# Fitting a minibinder to a GyrI-like domain

The surface this binder covers is a strip of hydrophobic and aromatic side chains, supplied by helices, strands and loops and bordered by acidic residues. It belongs to a GyrI-like domain-containing protein from Corynebacterium. The binder, 66 residues long, lays its first helix along the strip, with its third helix alongside.

Target sequence: MSIVISKATVDPMTVVALTGVVPTYEDEPQLWDQMIPLVEGLTPAGDFLCGVIEHSEEYVAHNPKLSVFLPVVEDTQVEPPLELHHFPARECLVADILGPYNQITAAYEELQQYLEAHGLAHRTDGTLAAKSFSLYFNTPEQVDESELRTRVCMPLG

Starting binder: QSLSFVIMAILMAPYMYLQSGKLNEEERKALREILEAAREGPLTPEQREAAIKELEKIRKRIEAEQ

Here is the predicted structure of the unmutated complex.
Amino acid sequence: MSIVISKATVDPMTVVALTGVVPTYEDEPQLWDQMIPLVEGLTPAGDFLCGVIEHSEEYVAHNPKLSVFLPVVEDTQVEPPLELHHFPARECLVADILGPYNQITAAYEELQQYLEAHGLAHRTDGTLAAKSFSLYFNTPEQVDESELRTRVCMPLG
Amino acid sequence: QSLSFVIMAILMAPYMYLQSGKLNEEERKALREILEAAREGPLTPEQREAAIKELEKIRKRIEAEQ
Repeated sequence: MSIVISKATVDPMTVVALTGVVPTYEDEPQLWDQMIPLVEGLTPAGDFLCGVIEHSEEYVAHNPKLSVFLPVVEDTQVEPPLELHHFPARECLVADILGPYNQITAAYEELQQYLEAHGLAHRTDGTLAAKSFSLYFNTPEQVDESELRTRVCMPLG
Repeated sequence: QSLSFVIMAILMAPYMYLQSGKLNEEERKALREILEAAREGPLTPEQREAAIKELEKIRKRIEAEQ
């Protein structure tokens, strides 16, 4: 288990996303579940499997707004409820997590502490590109939980 | 290597549901069986359809209880 914090440029990406408000963070799988029939036939791209965008700047106990997303080739076409987004390269503070997903909450806390300690600021221009997000590089079906690789990214202002 | 998006969503949703406190025992058993089948090899079309139906049933039950 480990969390390693650094500054990184997150490369440009094109993603298809499904956005929703769910009753709690534990209800995130409802978005993944609903995404299944919508993404058949789309062409994947990029070097990560999937991700999640957190729309709130702070933890909310009820009704968090989340986007689940998948990296696709740049010329992909989608229809509602899917959204297509082209994100530019972004300077981020990132937490690279090795091990179980239950470390993600701690990673967010460590990122916030790092920002404060180093005089850095989260980007807050109101755009979707400014929101914090997670990237997943493997799955628990591919590897043991101790080898899961997740990156939590906080775009810098 | 990368999985198809359908397969990737089928894997993420059961795993995340099992990490939640939202499932009953019958649902937990059903989703564990889906994940075990996926570890054995690529799901057949019939297995994928069954997984999709189970996930939809679970989601609707959870939504009805909220």

Each variant mutates the working design, meaning the best binder so far, and is compared with it. All structures and binding effects here are computed, and none has been tested in the lab.

## 1. Y17L

Tyr17, in the binder's first helix, rests against the target's Pro29 and Gln30 and hydrogen-bonds to Asp33. With leucine in its place, predicted binding is weaker, and the starting design stays.

The variant has no reliable modeled pose. Leucine cannot form the hydrogen bond, which may account for the loss.

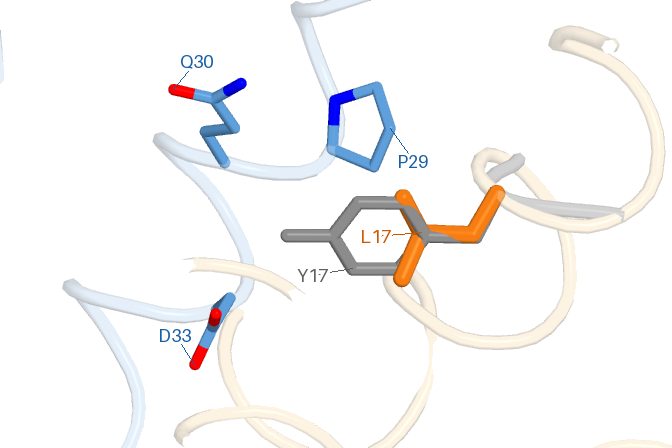
Y17L laid onto the earlier pose beside Pro29, Gln30 and Asp33, with the old side chain gray, the new one orange and target residues blue. Dashes in these pictures mark polar contacts in a single prediction; only those that persist from model to model count as bonds in the text.

## 2. R59A

From the third helix, the binder's Arg59 lies across the target's Gln30, Asp33 and Gln34, forming a salt bridge with Asp33. Trimming it to alanine is computed to be unfavorable, so arginine remains.

The binder's placement becomes uncertain. A methyl group has neither arginine's reach nor its charge, and probably leaves the aspartate short of a partner.

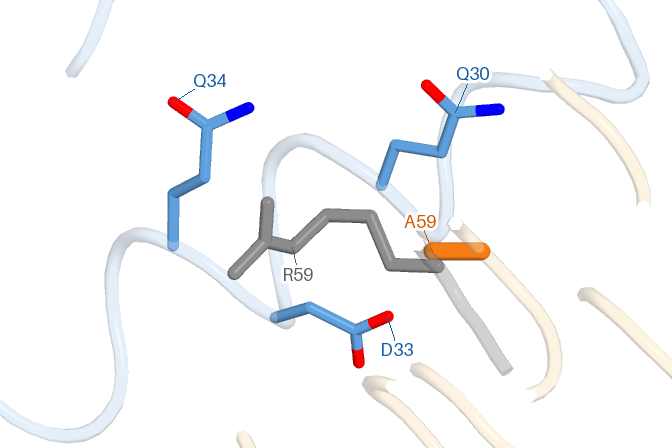
R59A near the target's Gln30, Asp33 and Gln34.

## 3. R39H

Arg39, in the binder's second helix, only grazes the target's Pro140 and Glu141. Changing it to histidine leaves predicted affinity essentially level, and the mutation is not adopted.

His39 sits against Glu141 and hydrogen-bonds to its backbone. A new bond at an exposed edge may do little more than replace one to water.

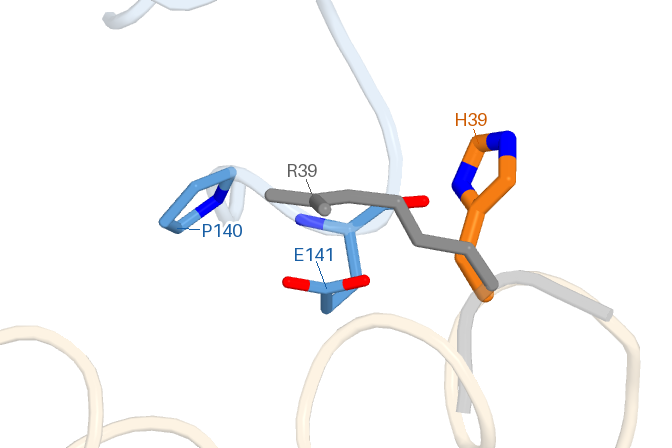
R39H beside the target's Pro140 and Glu141.

## 4. R59L

This variant puts leucine at binder position 59, where arginine contacts the target's Gln30 and Gln34 and pairs with Asp33. Predicted affinity falls sharply, and the working design is unchanged.

No dependable pose emerges. Leucine and alanine both give up the salt bridge, suggesting that this polar patch needs more than hydrocarbon. Why leucine costs more is unclear.

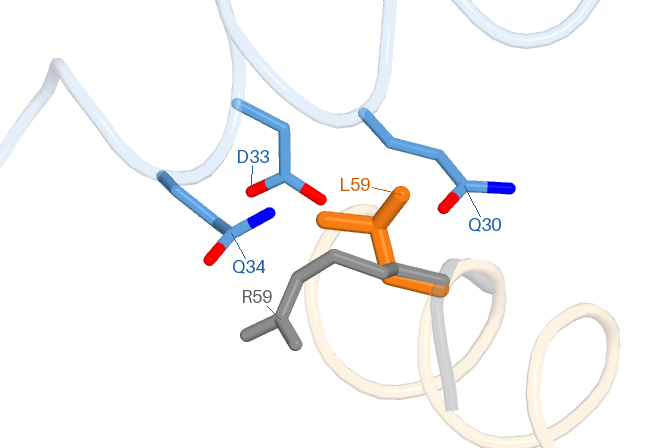
R59L laid onto the earlier pose, with the target's Gln30, Asp33 and Gln34.

## 5. A13F and K22Y

The binder's Ala13, nestled against the target's Trp32 and Asp33, becomes phenylalanine. Its loop residue Lys22, salt-bridged to the target's Asp27, becomes tyrosine. The predicted effect is strongly negative, and both are dropped.

The complex cannot be modeled with confidence. A ring may not fit where a methyl group sat, and tyrosine removes a charge pair, so either could be responsible.

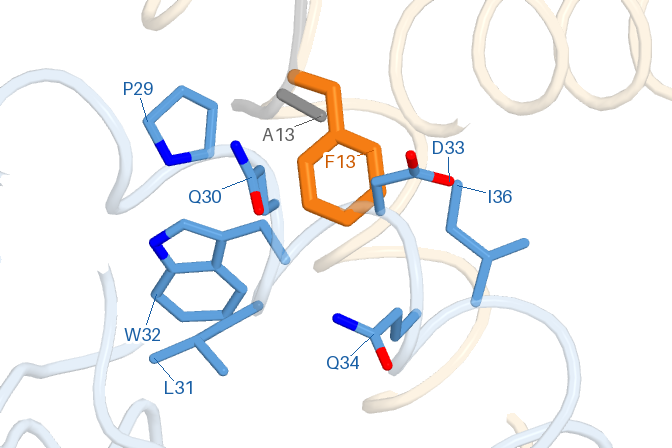
A13F laid onto the earlier pose, with target residues including Trp32, Asp33 and Ile36.

## 6. L35N

Leu35, in the binder's second helix, makes only glancing contact with the target's Glu141. With asparagine there, predicted binding is much weaker, so leucine is retained.

There is no trustworthy pose, and so light a contact hardly explains the loss. Leucine may help hold the binder's helices together, whereas asparagine is polar and a poor helix former.

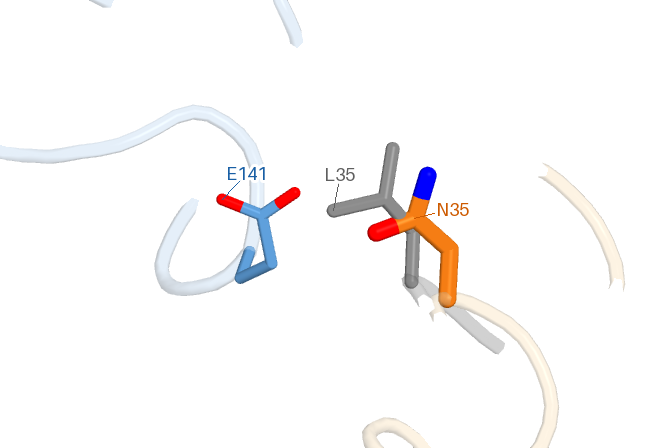
L35N laid onto the earlier pose near the target's Glu141.

## 7. M8I and E63R

The binder's Met8, lying on the target's strand residues Leu49, Cys50 and Leu70, becomes isoleucine. Glu63 in the third helix, which just brushes the target's Gln30, becomes arginine. Predicted affinity rises substantially, and this variant becomes the working design.

Ile8 keeps Leu49 and Cys50, Arg63 hydrogen-bonds to the target's Gln30 and Gln34, and the binder's Phe5 picks up the target's Pro71. Isoleucine is less flexible than methionine, while arginine brings hydrogen-bond donors and positive charge to an acidic region. Both could help, and their contributions cannot be separated.

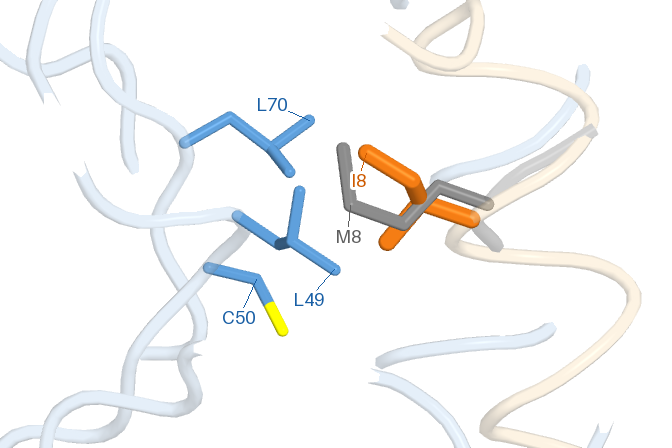
M8I with the target's Leu49, Cys50 and Leu70.

## 8. Y17F

Phenylalanine replaces the binder's Tyr17, which contacts the target's Pro29, Gln30 and Asp33 and hydrogen-bonds to the last of these. Predicted affinity decreases steeply, and tyrosine stays.

The binding pose is left in doubt. Only a hydroxyl has been removed, and leucine lacks it too, so the bond to Asp33 is the likeliest thing both replacements are missing.

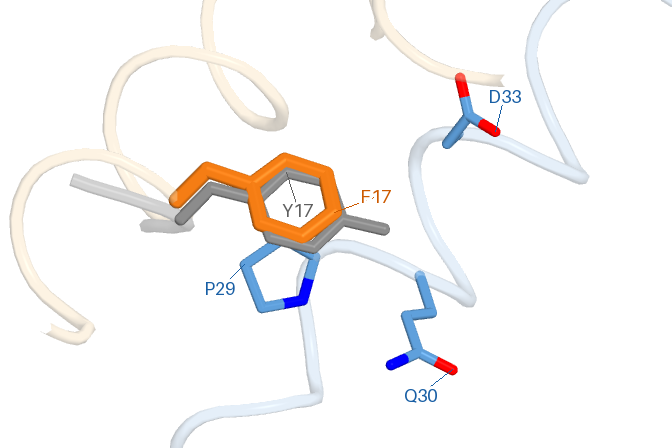
Y17F beside the target's Pro29, Gln30 and Asp33.

## 9. A13L and M16H

In the binder's first helix, Ala13, against the target's Trp32 and Asp33, becomes leucine. Met16, against the target's Glu28 and Pro29, becomes histidine. The pair is computed to be highly unfavorable and is discarded.

No convincing arrangement of the complex results. Crowding at position 13 is again plausible, but so is a poor fit for a rigid, polar ring in place of methionine.

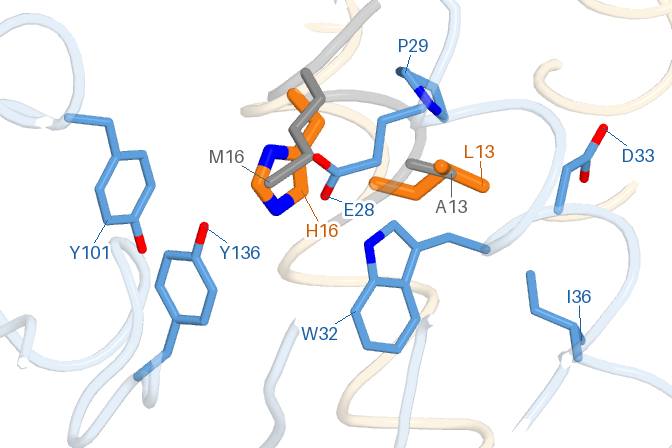
A13L and M16H among target residues including Glu28, Pro29, Trp32 and Asp33.

## 10. L3F and L35W

Two binder leucines become aromatic: Leu3, which skims the target's Pro44, Thr139 and Gln142, turns into phenylalanine, and Leu35, now resting on the target's Glu141, into tryptophan. Predicted binding is far weaker, and neither is kept.

The model offers no firm pose. Tryptophan might disrupt the binder's own packing, as asparagine may have done, though Phe3 could share the blame.

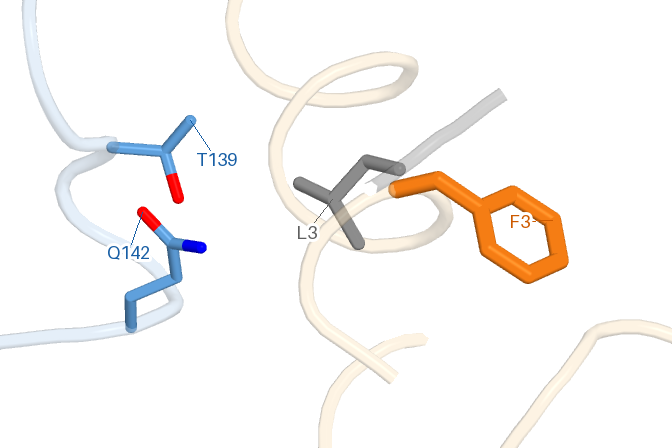
L3F laid onto the earlier pose near the target's Thr139 and Gln142.

## 11. S2K

Ser2, near the binder's amino terminus, has no consistent contact with the target. Lysine here makes no appreciable difference to predicted affinity, so the working design keeps serine.

Lys2 finds no lasting partner either. Positive charge alone seems to offer little here, despite the acidic target.

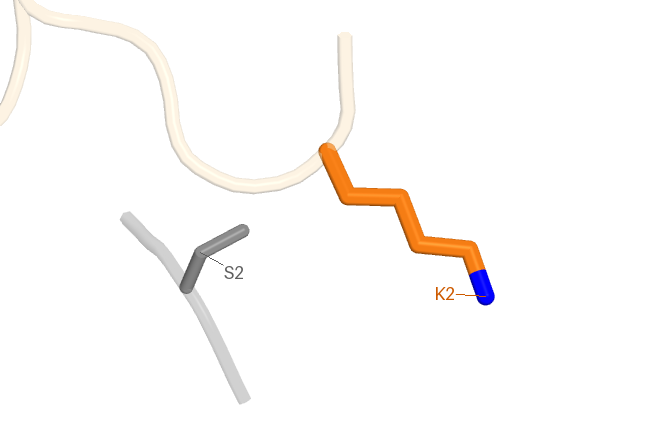
S2K with the old binder laid onto the new pose and no target residue close enough to draw.

## 12. F5L

The binder's Phe5 covers the target's Val39, Leu42, Thr43, Pro44, Leu70, Pro71 and Val72. When it becomes leucine, predicted affinity increases, and the mutation joins the working design.

Leu5 holds on to Val39, Leu42, Pro44 and Leu70. Meanwhile the binder's Val6 reaches the target's Val39, and Ile8 reaches Leu70. The smaller side chain may let the helix settle more snugly, helping its neighbors even as it touches less itself.

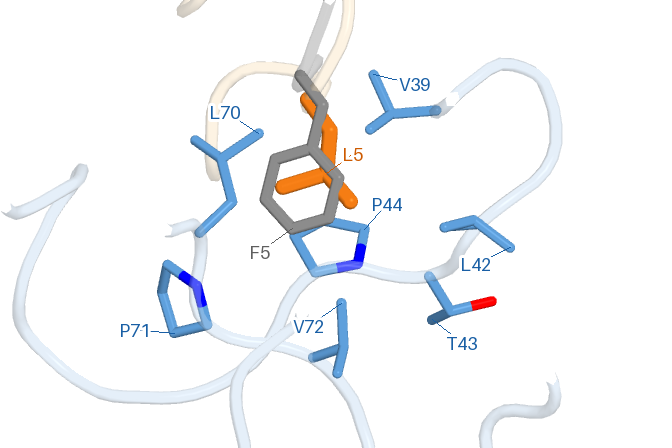
F5L in the target patch that includes Val39, Leu42, Pro44 and Leu70.

## 13. M12F and Q66F

Phenylalanine replaces both the binder's Met12, which meets the target's Trp32, Cys50 and Tyr136, and its terminal Gln66, which touches the target's Pro23 and hydrogen-bonds to Asp27. The predicted effect is negative, and the pair is set aside.

Phe12 keeps methionine's partners and adds the target's Thr139, but Phe66 makes no stable contact, and the binder's Met16 loses Tyr136. The stiffer ring at position 12 or the lost terminal bond could be the cost.

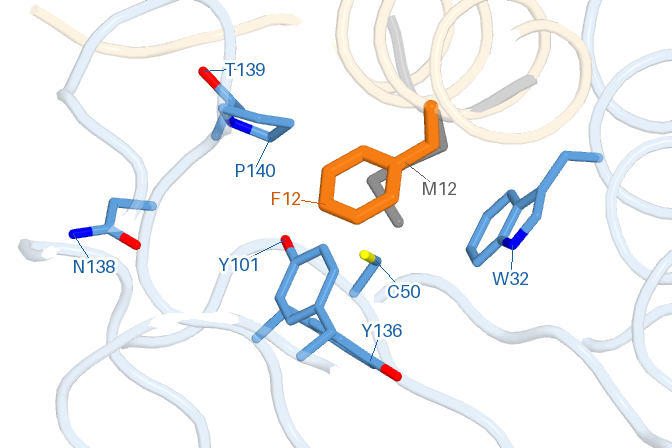
M12F among target residues including Trp32, Cys50, Tyr136 and Thr139.

## 14. L11H and A13R

The binder's Leu11, next to the target's Glu141, becomes histidine, while Ala13, against the target's Trp32 and Asp33, becomes arginine. Predicted affinity falls a long way, leaving the working design as it is.

The pose is unreliable, even though arginine might seem a natural partner for Asp33. Every enlargement of Ala13 so far accompanies a large predicted loss. That suggests a tight space, although a second mutation is present each time.

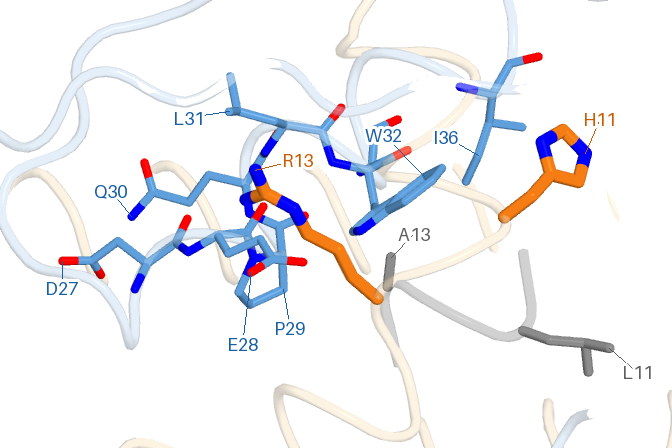
L11H and A13R laid onto the earlier pose, with target residues including Pro29, Trp32 and Asp33.

## 15. I8V and Q66Y

Valine replaces the binder's Ile8, which sits on the target's Leu49, Cys50 and Leu70. Tyrosine replaces Gln66, the partner of the target's Pro23 and Asp27. Predicted binding is about the same, and neither mutation is carried forward.

Val8 preserves isoleucine's contacts, Tyr66 has no regular partner, and the binder's Met16 again loses the target's Tyr136. Unless opposing effects cancel, valine is adequate and the terminal hydrogen bond is dispensable. That would point toward Phe12 as the problem in variant 13.

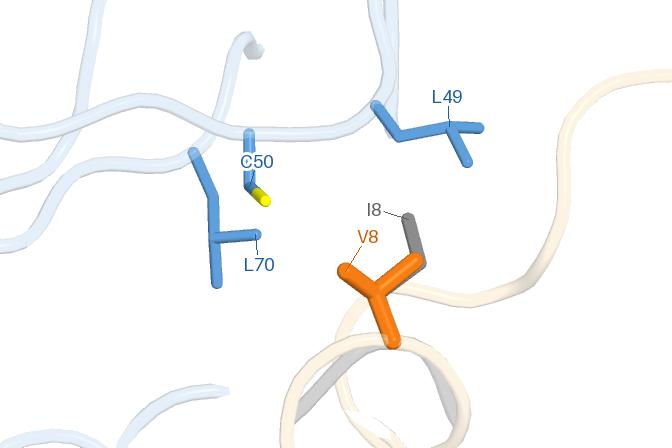
I8V with the target's Leu49, Cys50 and Leu70.

## 16. R28E

Arg28, in the binder's second helix, makes no persistent contact with the target. Reversing its charge with glutamate is computed to be favorable, and the working design takes it on.

Glu28 stays clear of the target too, and the binder's Met16 loses Tyr136, so the contacts do not explain the gain. An effect within the binder's own fold is possible.

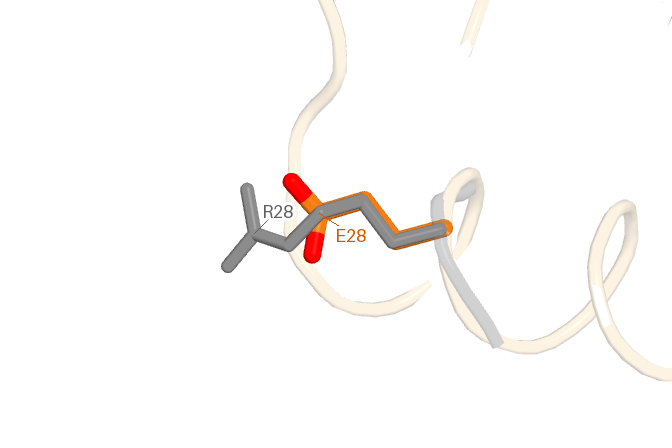
R28E, with no target residue near enough to be drawn.

## 17. A9K and R63K

Lysine replaces both the binder's Ala9, which faces the target's Ile36, and Arg63, which lies against and hydrogen-bonds to the target's Gln30. Predicted affinity decreases greatly, and both mutations are rejected.

The binder has no well-defined placement. Lys9 would push a long, charged side chain into a hydrophobic spot, while Lys63 keeps its charge but loses arginine's bonding geometry. The first looks more disruptive, though neither is tested alone.

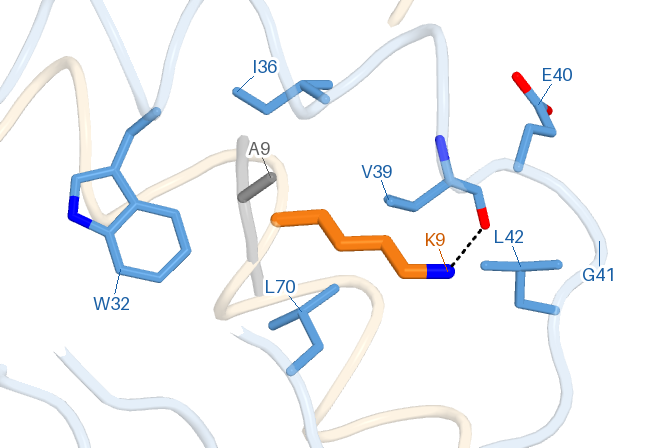
A9K among target residues including Trp32, Ile36 and Val39.

## 18. L3Y and L5M

The binder's Leu3, lightly touching the target's Pro44 and Gln142, becomes tyrosine. Leu5, seated on the target's Val39, Leu42, Pro44 and Leu70, becomes methionine. Predicted binding is weaker, so both leucines remain.

Tyr3 leans on Gln142, and Met5 adds the target's Val72 to leucine's partners. As with Phe5, wider contact does not bring a better prediction. Methionine's flexibility or the ring at position 3 may be responsible.

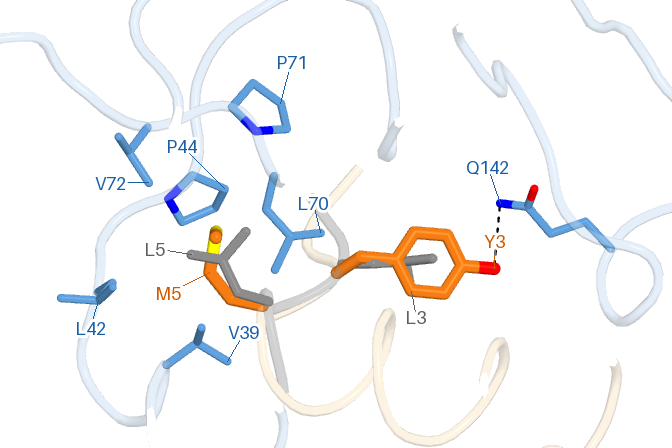
L3Y and L5M with target residues including Val39, Leu70, Val72 and Gln142.

## What this target wants

The best design comes from variant 16 and carries F5L, M8I, R28E and E63R. Its interface is modeled with confidence, and its predicted binding is much stronger than at the start.

Final binder: QSLSLVIIAILMAPYMYLQSGKLNEEEEKALREILEAAREGPLTPEQREAAIKELEKIRKRIRAEQ

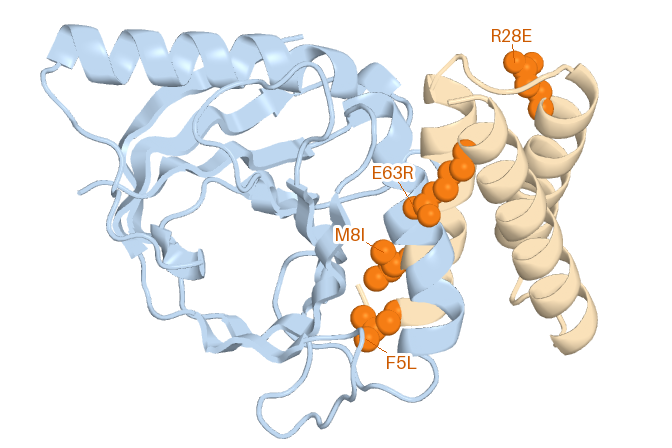
The final complex, with the target pale blue, the binder pale orange and side chains that differ from the start as orange spheres.

Along the binder's first helix, the predictions favor compact hydrophobic residues: leucine at position 5 for the target's Val39, Leu42, Pro44 and Leu70, and isoleucine or perhaps valine at 8 for Leu49 and Cys50. Paired mutations more tentatively support alanine at 9 and 13, facing the target's Ile36 and Trp32, and methionine at 12 and 16. The binder's Tyr15 hydrogen-bonds to the target's Glu145 but is never varied.

On the polar side, the clearest predicted preferences are for the binder's Tyr17 and Arg59, both bonded to the target's Asp33. Arginine at 63, reaching the target's Gln30, belongs to the pair with the largest predicted gain. Farther out, the predictions favor leucine at 35 and glutamate at 28, possibly for the binder's own structure.

They argue against removing either partner of Asp33, enlarging the alanines, or adding bulk simply to touch more of the target.